# A nanobody against the helix and strand of a TfoX/Sxy protein

The starting design is a 118-residue nanobody that sits across a helix, a short loop and a strand of its target, a TfoX/Sxy family protein from Pseudomonadota (possibly just one domain of it). All structures and binding effects here are model predictions, not experimental findings.

Target: MSPSAEYVEYVLELLEPIGLLRTSRFFGGVGLYFNSIQFSMMMGNSLYFVVDETTRGKYEQAGMRPFSYMTKKRRIFVRKYFELPEDILTDSEQLRLWASEAIHVAGKTKKHNT

Starting nanobody: QVQLVESGGGLVQAGGSLRLSCVVSGSNFEKYVPGWYRQAPGKQRELVAAITRLGYTYYVDSVKGRFTISKDNAKKTVYLQMNSLKPEDTADYFCNLWDWVNSDREVWGQGTQVTVSS

Predicted starting complex, target first:
């Protein structure tokens, strides 16, 4: 489900201090890019950050779950993307740290492989 | 439909200054992220400067401290103040806008030439 324009603007206002961000359609939602690296997405009115095996634990301990969607047969979990805790989203210092981490993780997956 | 008209380019000696302007027609100027790109002969187009909706600025390293991007929402105009110009700044300069919430929606100007003589 696509995020509302108001939700996208809200998220961008909170994240713009980290640097120049671009948005693009990403499946049924909106992808967020820093230096051509997609580190985040919005699906519905929820914000997800890229994680890996070293960073996922703190999202899980905060009660966050991966993005998932239903198919005809079963629910598919996209473990690369975990929902950002609301208390992190509303804490500018923590948001910057968690966003920087997500950008670093996303860059390690060699998305820049041209 | 949004249209962009750049002006302010020209010939200048090294060490000089120029101010580029980009006048935007259409509504919702405040919903765009304006930027300036340049392309020198035989080179790829590169981002030079951008200014976000909240006023955060970005510059490529080679122009930091010399160039300043700004905008005037009331005049729907984007500026690039270029100081301490060098011959390597010689290029076509293009104004660009992209939609803040959907950057796939972008508009390009036709460009204005800047030539810096040594």
């Amino acid at each position: 489900m696509s995020p509302s324009a108001e939700y996208v603007e809200y998220v961008l206002e909170l994240l713009e201090p980290i640097g120049l961000l671009r948005t693009s359609r990403f499946f049924g939602g909106v992808g967020l890019y820093f230096n051509s690296i997609q580190f985040s997405m919005m699906m519905g009115n929820s914000l997800y950050f890229v994680v890996d095996e070293t960073t996922r634990g703190k999202y899980e301990q905060a009660g966050m779950r991966p993005f998932s969607y239903m198919t005809k047969k079963r629910r598919i979990f996209v473990r690369k993307y975990f929902e950002l805790p609301e208390d992190i989203l509303t804490d500018s210092e923590q948001l910057r740290l968690w966003a920087s981490e997500a950008i670093h993780v996303a860059g390690k997956t060699k998305k820049h492989n041209t | 439909q949004v249209q962009l008209v750049e002006s302010g380019g020209g010939l200048v000696q090294a060490g000089g200054s120029l101010r580029l302007s980009c006048v935007v027609s259409g509504s919702n100027f405040e919903k765009y992220v304006p930027g300036w790109y340049r392309q020198a002969p035989g080179k790829q187009r590169e981002l030079v400067a951008a200014i976000t909706r909240l006023g955060y600025t970005y510059y490529v390293d080679s122009v930091k401290g010399r160039f300043t991007i700004s905008k005037d929402n009331a005049k729907k105009t984007v500026y690039l103040q270029m100081n301490s110009l060098k011959p390597e700044d010689t290029a076509d300069y293009f104004c660009n806008l992209w939609d803040w919430v959907n950057s796939d929606r972008e508009v390009w100007g036709q460009g204005t030439q800047v030539t810096v003589s040594s």

Numbering runs sequentially along each chain, with no antibody scheme applied. The target's helix presents an acidic face, E9, E13 and E16, bordered by V8, L12 and P17. Its loop carries L20, and its strand runs from R22 to R25. The nanobody's CDR2 covers the end of the helix and the loop, with R53 forming a salt bridge to target E13. CDR3 lies against the helix and continues along the strand, where binder E106 pairs with target R22.

Each trial is compared with the baseline, the best design so far.

## The acidic helix

Trial 1 combines T52N and W100Q. Binder T52 touches and hydrogen-bonds to target E16. Binder W100 lies across target E9, L12, E13 and E16, bonding to E16 and, through its backbone, to T23. Modelled with the target, the variant is seemingly a weaker binder. It cannot be placed reliably, so its contacts are unknown. Losing the broad ring is a plausible cause, but either mutation could be responsible.

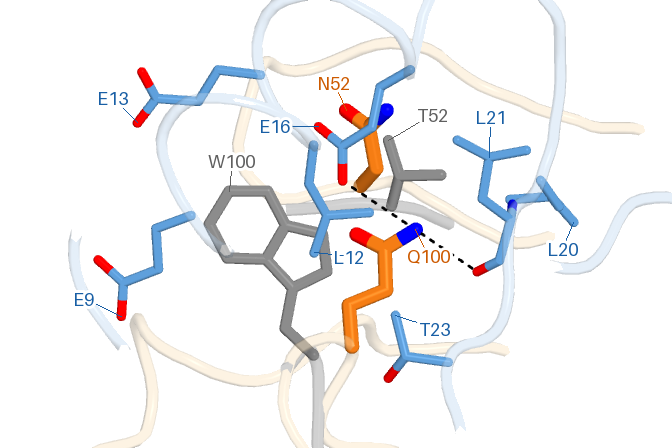
W100Q and T52N near target E9, L12, E13 and E16, with old side chains gray, new ones orange and target residues blue. Dashes in these pictures mark polar contacts in a single prediction; the text counts only contacts that most of the models share.

Trial 2 makes Y56N, replacing a ring that rests against target E16 and P17. Think of it as a neutral mutation for predicted binding, which leaves the baseline in place. N56 hydrogen-bonds to E16, while the P17 contact and binder R53's salt bridge to E13 disappear. The new bond may roughly offset those losses.

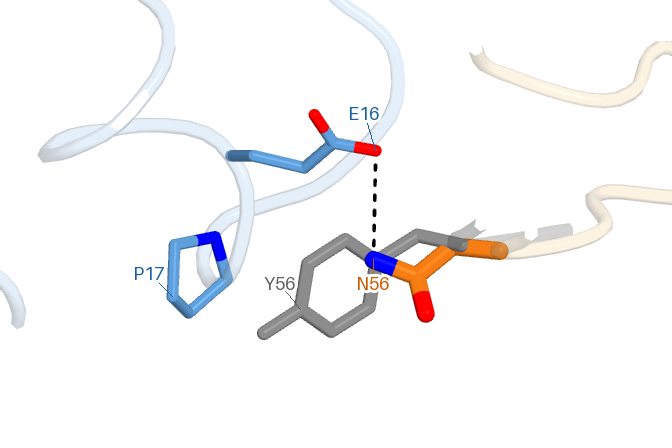
Y56N beside target E16 and P17.

Trial 3 makes L54Y, where the leucine leans on target E13 and E16. It seems that the variant binds less strongly than the baseline in the model. No dependable pose emerges, though a longer, more rigid side chain might fit poorly against the helix.

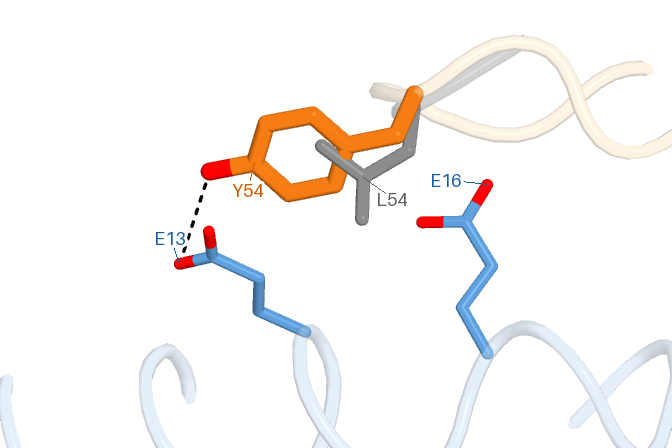
L54Y beside target E13 and E16.

## The strand and its neighbours

Trial 4 makes N102T, at a residue whose backbone hydrogen-bonds to target T23. The modelled variant is seemingly a weaker binder, and its placement is uncertain. Since the original contact uses only the backbone, the cause may be loop shape: asparagine tolerates turn conformations that beta-branched threonine disfavors.

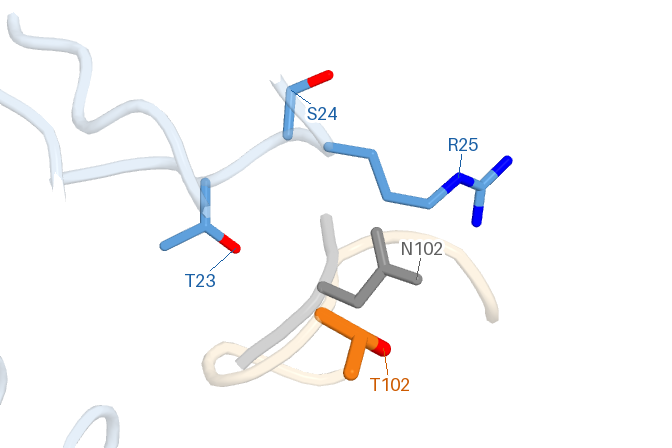
N102T beside target T23, S24 and R25.

Trial 5 pairs Y58V with D104G. Binder Y58 rests on target L20, and D104 touches and hydrogen-bonds to target S24. Think of the pair as a large downgrade to predicted binding. The model finds no convincing arrangement. Both mutations remove side-chain material, at separate parts of the site, and their effects cannot be told apart.

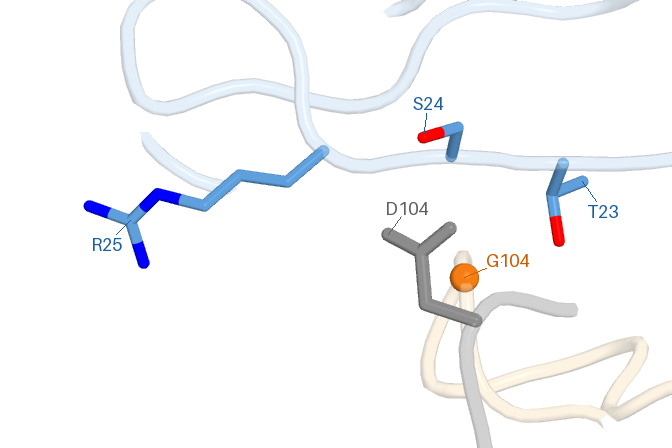
D104G beside target T23, S24 and R25.

Trial 6 pairs V101D with S103N. Binder V101 contacts target V8 and E9 and makes a backbone bond to T23. Binder S103 nestles against R22 and T23, bonding to both through its backbone and to T23 through its hydroxyl. The variant is predicted to bind far less strongly than the baseline, again without a trustworthy pose. Aspartate could be repelled by E9, and asparagine could crowd the strand pairing, but neither is tested alone.

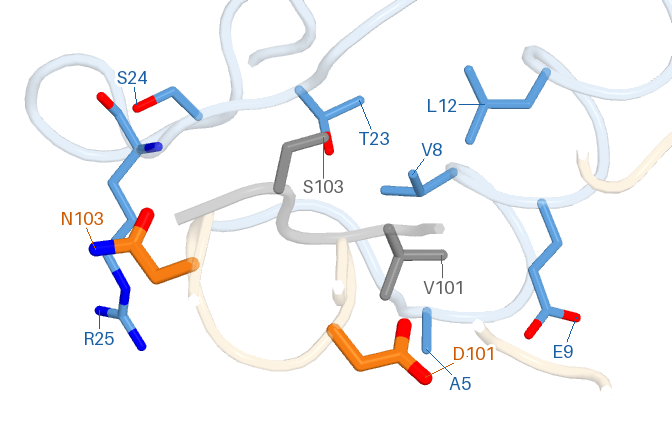
S103N and V101D, laid onto the baseline's pose, near target V8, E9, T23 and S24.

## The L20 loop and the helix face

Trial 7 combines Y58F and W100Y, changing the ring on target L20 and the ring spanning target E9, L12, E13 and E16. In the modelled complex, this variant is seemingly a far stronger binder, and it becomes the baseline. F58 touches G19 as well as L20. Y100 covers the same helix residues, still bonds to E16 and adds a hydrogen bond to the backbone of E13, although the backbone bond to T23 is gone. Phenylalanine may suit the nonpolar loop, while tyrosine offers the helix both a flat face and a hydroxyl. The credit belongs to the pair.

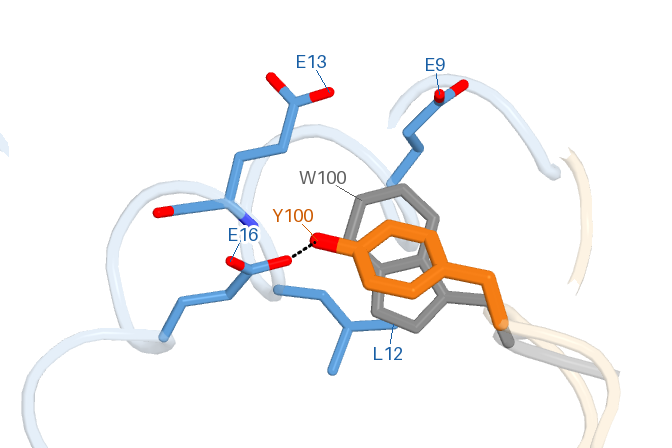
W100Y against target E9, L12, E13 and E16.

Trial 8 makes Y100K, removing that ring and its bonds to target E13 and E16. Think of it as a large downgrade to predicted binding. The variant has no well-defined position on the target. Lysine complements the glutamates in charge, but a thin, flexible chain probably cannot replace an aromatic surface.

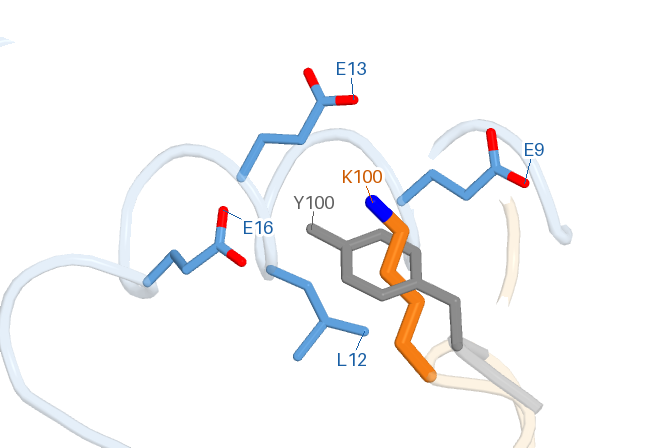
Y100K against target E9, L12, E13 and E16.

Trial 9 tries Y56N on the current baseline, where the tyrosine still contacts target E16 and P17. It seems that the variant binds less strongly in the model. N56 again bonds to E16 and leaves P17, but now binder L54 loses a backbone bond to E16 and binder Y100 no longer nestles against that glutamate. The same mutation is neutral in trial 2, so its cost appears to depend on the neighbouring contacts.

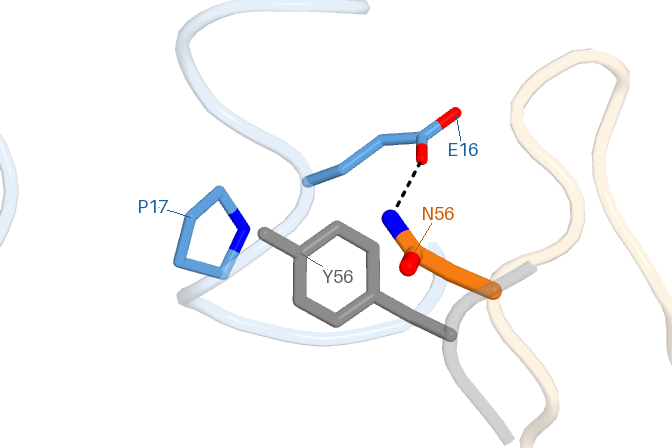
Y56N next to target E16 and P17.

Trial 10 makes V101L, enlarging the side chain that meets target V8 and E9. The modelled variant is seemingly a weaker binder. L101 keeps V8 and the backbone bond to T23 but loses E9. Binder Y100 trades its contacts with E13 for hydrogen bonds to E9 and T23, and binder L54 loses its backbone bond to E16. The extra bulk may nudge the neighbouring tyrosine out of its preferred seat.

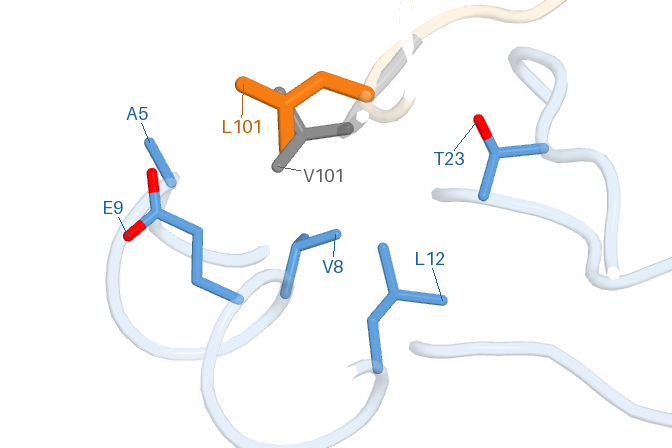
V101L near target A5, V8, E9, L12 and T23.

Trial 11 combines F58Y and Y100R. Binder F58 covers target G19 and L20, while Y100 spans the helix from E9 to E16. Think of these as a large downgrade to predicted binding. Y58 touches only L20. R100 forms a salt bridge with E16, contacts L12 and makes a backbone bond to T23, but gives up E9 and E13. Binder L54 loses its E13 contact and backbone bond to E16, and binder S103 loses its backbone bond to R22. As with lysine, charge seems a poor substitute for the ring, although the reversion at 58 may contribute.

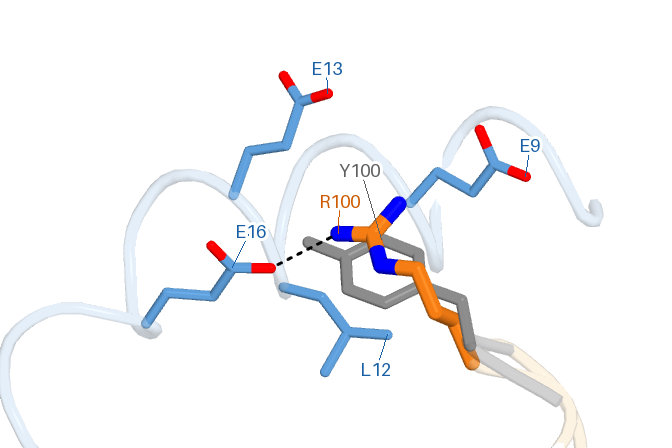
Y100R against target E9, L12, E13 and E16.

## CDR2 around E16

Trial 12 makes Y56D, replacing the ring on target E16 and P17. The variant is predicted to bind far less strongly than the baseline, and the model cannot settle on a pose. Aspartate is about the size of asparagine, so the steeper penalty probably reflects a negative charge beside E16.

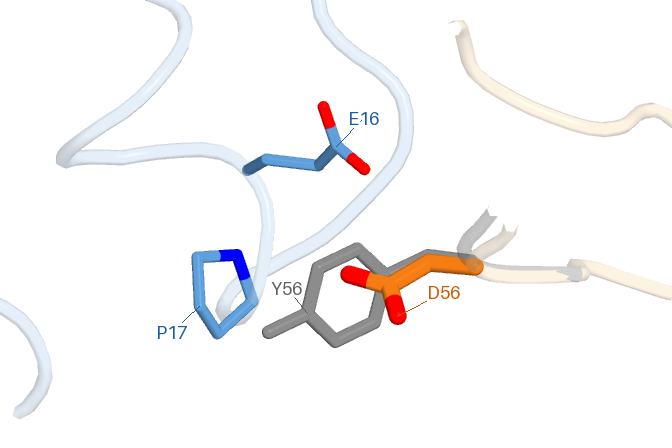
Y56D beside target E16 and P17.

Trial 13 makes T52G, deleting a side chain that touches and hydrogen-bonds to target E16. Modelled with the target, the variant is seemingly a stronger binder, and it becomes the baseline. G52 itself only grazes E16, and binder Y100 no longer nestles against it. However, the backbones of binder R53, G55 and Y56 now join that of L54 in bonding to this glutamate. Removing the threonine probably lets the loop wrap around the carboxylate, which is well suited to accepting bonds from backbone NH groups.

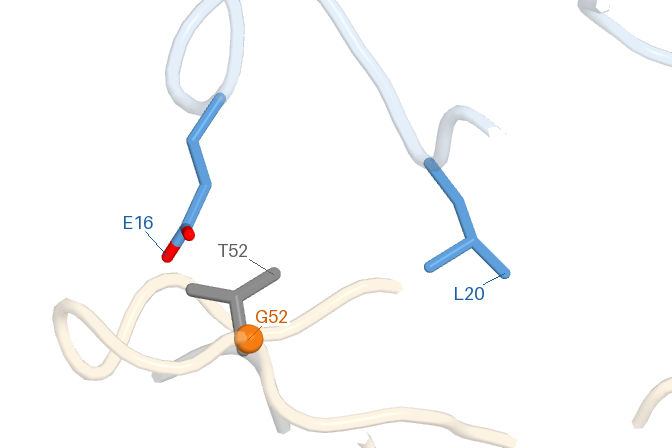
T52G near target E16 and L20.

Trial 14 combines R53I and L54F. In this baseline, binder R53 forms its salt bridge with target E9, L54 contacts E13 and E16, and both bond to E16 through their backbones. Think of the pair as a large downgrade to predicted binding. The backbone bonds survive and F54 spreads onto E9 and L12, but the salt bridge is gone. Binder Y100 loses its E13 contact and its bonds to the backbone of L12 and E13, bonding to E9 and T23 instead. Either the lost charge or crowding by the new ring could be responsible.

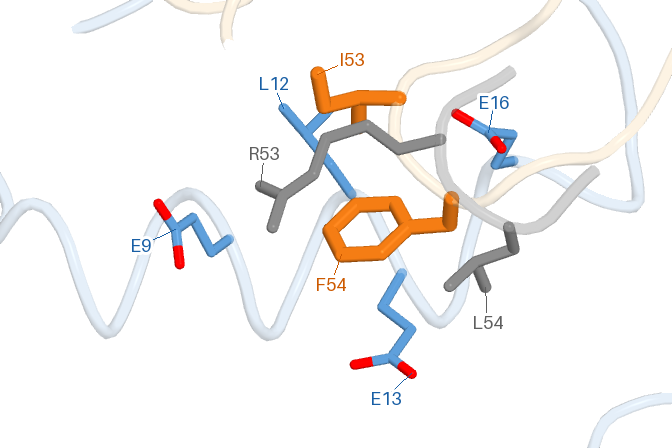
L54F and R53I against target E9, L12, E13 and E16.

Trial 15 tries Y56N with glycine at 52. Here the tyrosine rests on target E16 and P17 and also bonds to E16 through its backbone. It seems that the variant binds less strongly than the baseline in the model. N56 touches and hydrogen-bonds to E16, but the P17 contact and the backbone bonds from binder positions 55 and 56 are lost. In this setting, the ring may help hold the loop around the glutamate.

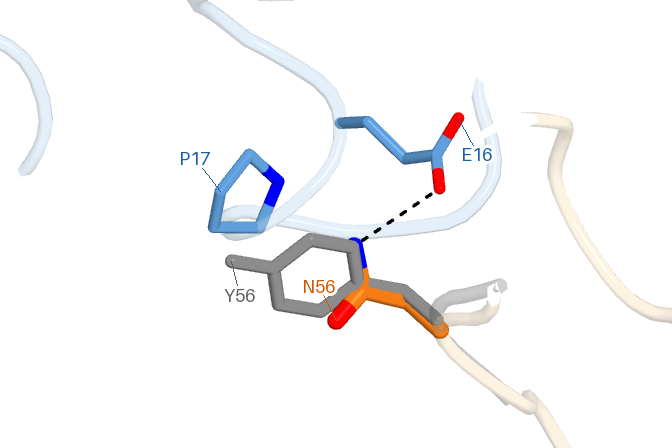
Y56N alongside target E16 and P17.

Trial 16 makes R53I alone, replacing the arginine that pairs with target E9 and makes a backbone bond to E16. The modelled variant is seemingly a far weaker binder. I53 keeps the backbone bond but cannot form the salt bridge. Binder G55 and Y56 lose their backbone bonds to E16, and N102 loses its bond to T23, despite new contacts from binder V101 to A5 and S103 to T23. The arginine probably helps anchor CDR2 on the acidic helix. Its loss could account for trial 14, leaving the effect of L54F unresolved.

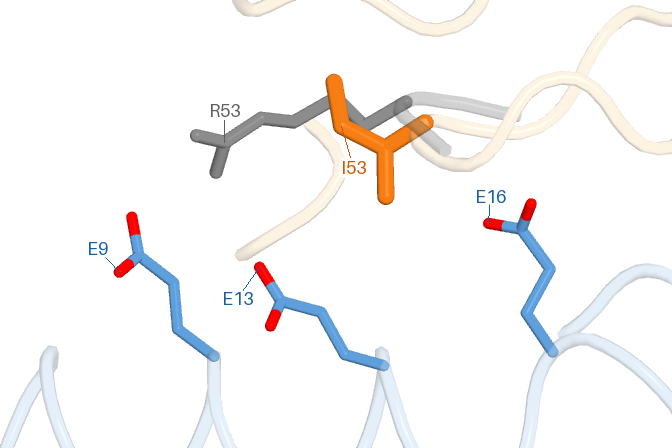
R53I near target E9, E13 and E16.

## The whole interface

The best design is the one from trial 13, carrying T52G, Y58F and W100Y. It is predicted to bind far better than the start, with moderate confidence in the interface.

Final nanobody: QVQLVESGGGLVQAGGSLRLSCVVSGSNFEKYVPGWYRQAPGKQRELVAAIGRLGYTFYVDSVKGRFTISKDNAKKTVYLQMNSLKPEDTADYFCNLWDYVNSDREVWGQGTQVTVSS

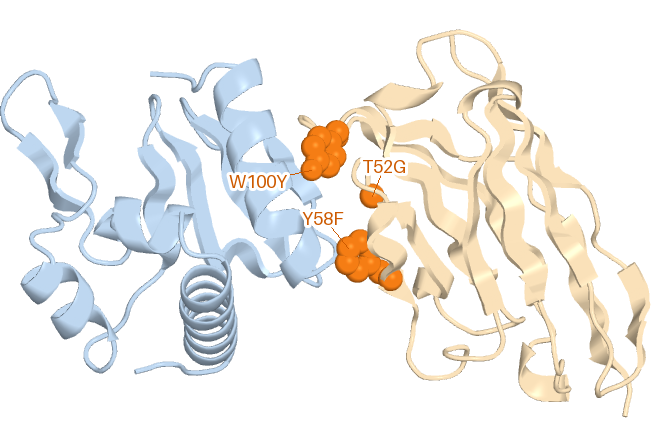
The final complex, with the target pale blue, the nanobody pale orange and side chains that differ from the start shown as orange spheres.

On the helix, the predictions favor a CDR2 backbone that cups target E16, with glycine at binder position 52 making room. They favor arginine at 53 to pair with a helix glutamate, leucine over tyrosine at 54, and tyrosine at 56 against target P17. Position 100 appears to need an aromatic ring, with tyrosine bonding to E16 and the helix backbone, and compact valine suits position 101.

Around target L20, the favored design offers nonpolar surface from binder L47, A50, F58 and W98, although the preference for F58 and Y100 is established only jointly. Along the strand, it keeps backbone bonds from binder residues 101 to 103 to target T23, with asparagine at 102 and a small serine at 103. Binder D104 meets target S24, and binder E106 pairs with target R22.

The predictions argue against acidic side chains beside the helix glutamates, extra bulk at 101, threonine at 102 and loss of the charge at 53. They also argue against trading the ring at 100 for a positive charge, however acidic the surface looks.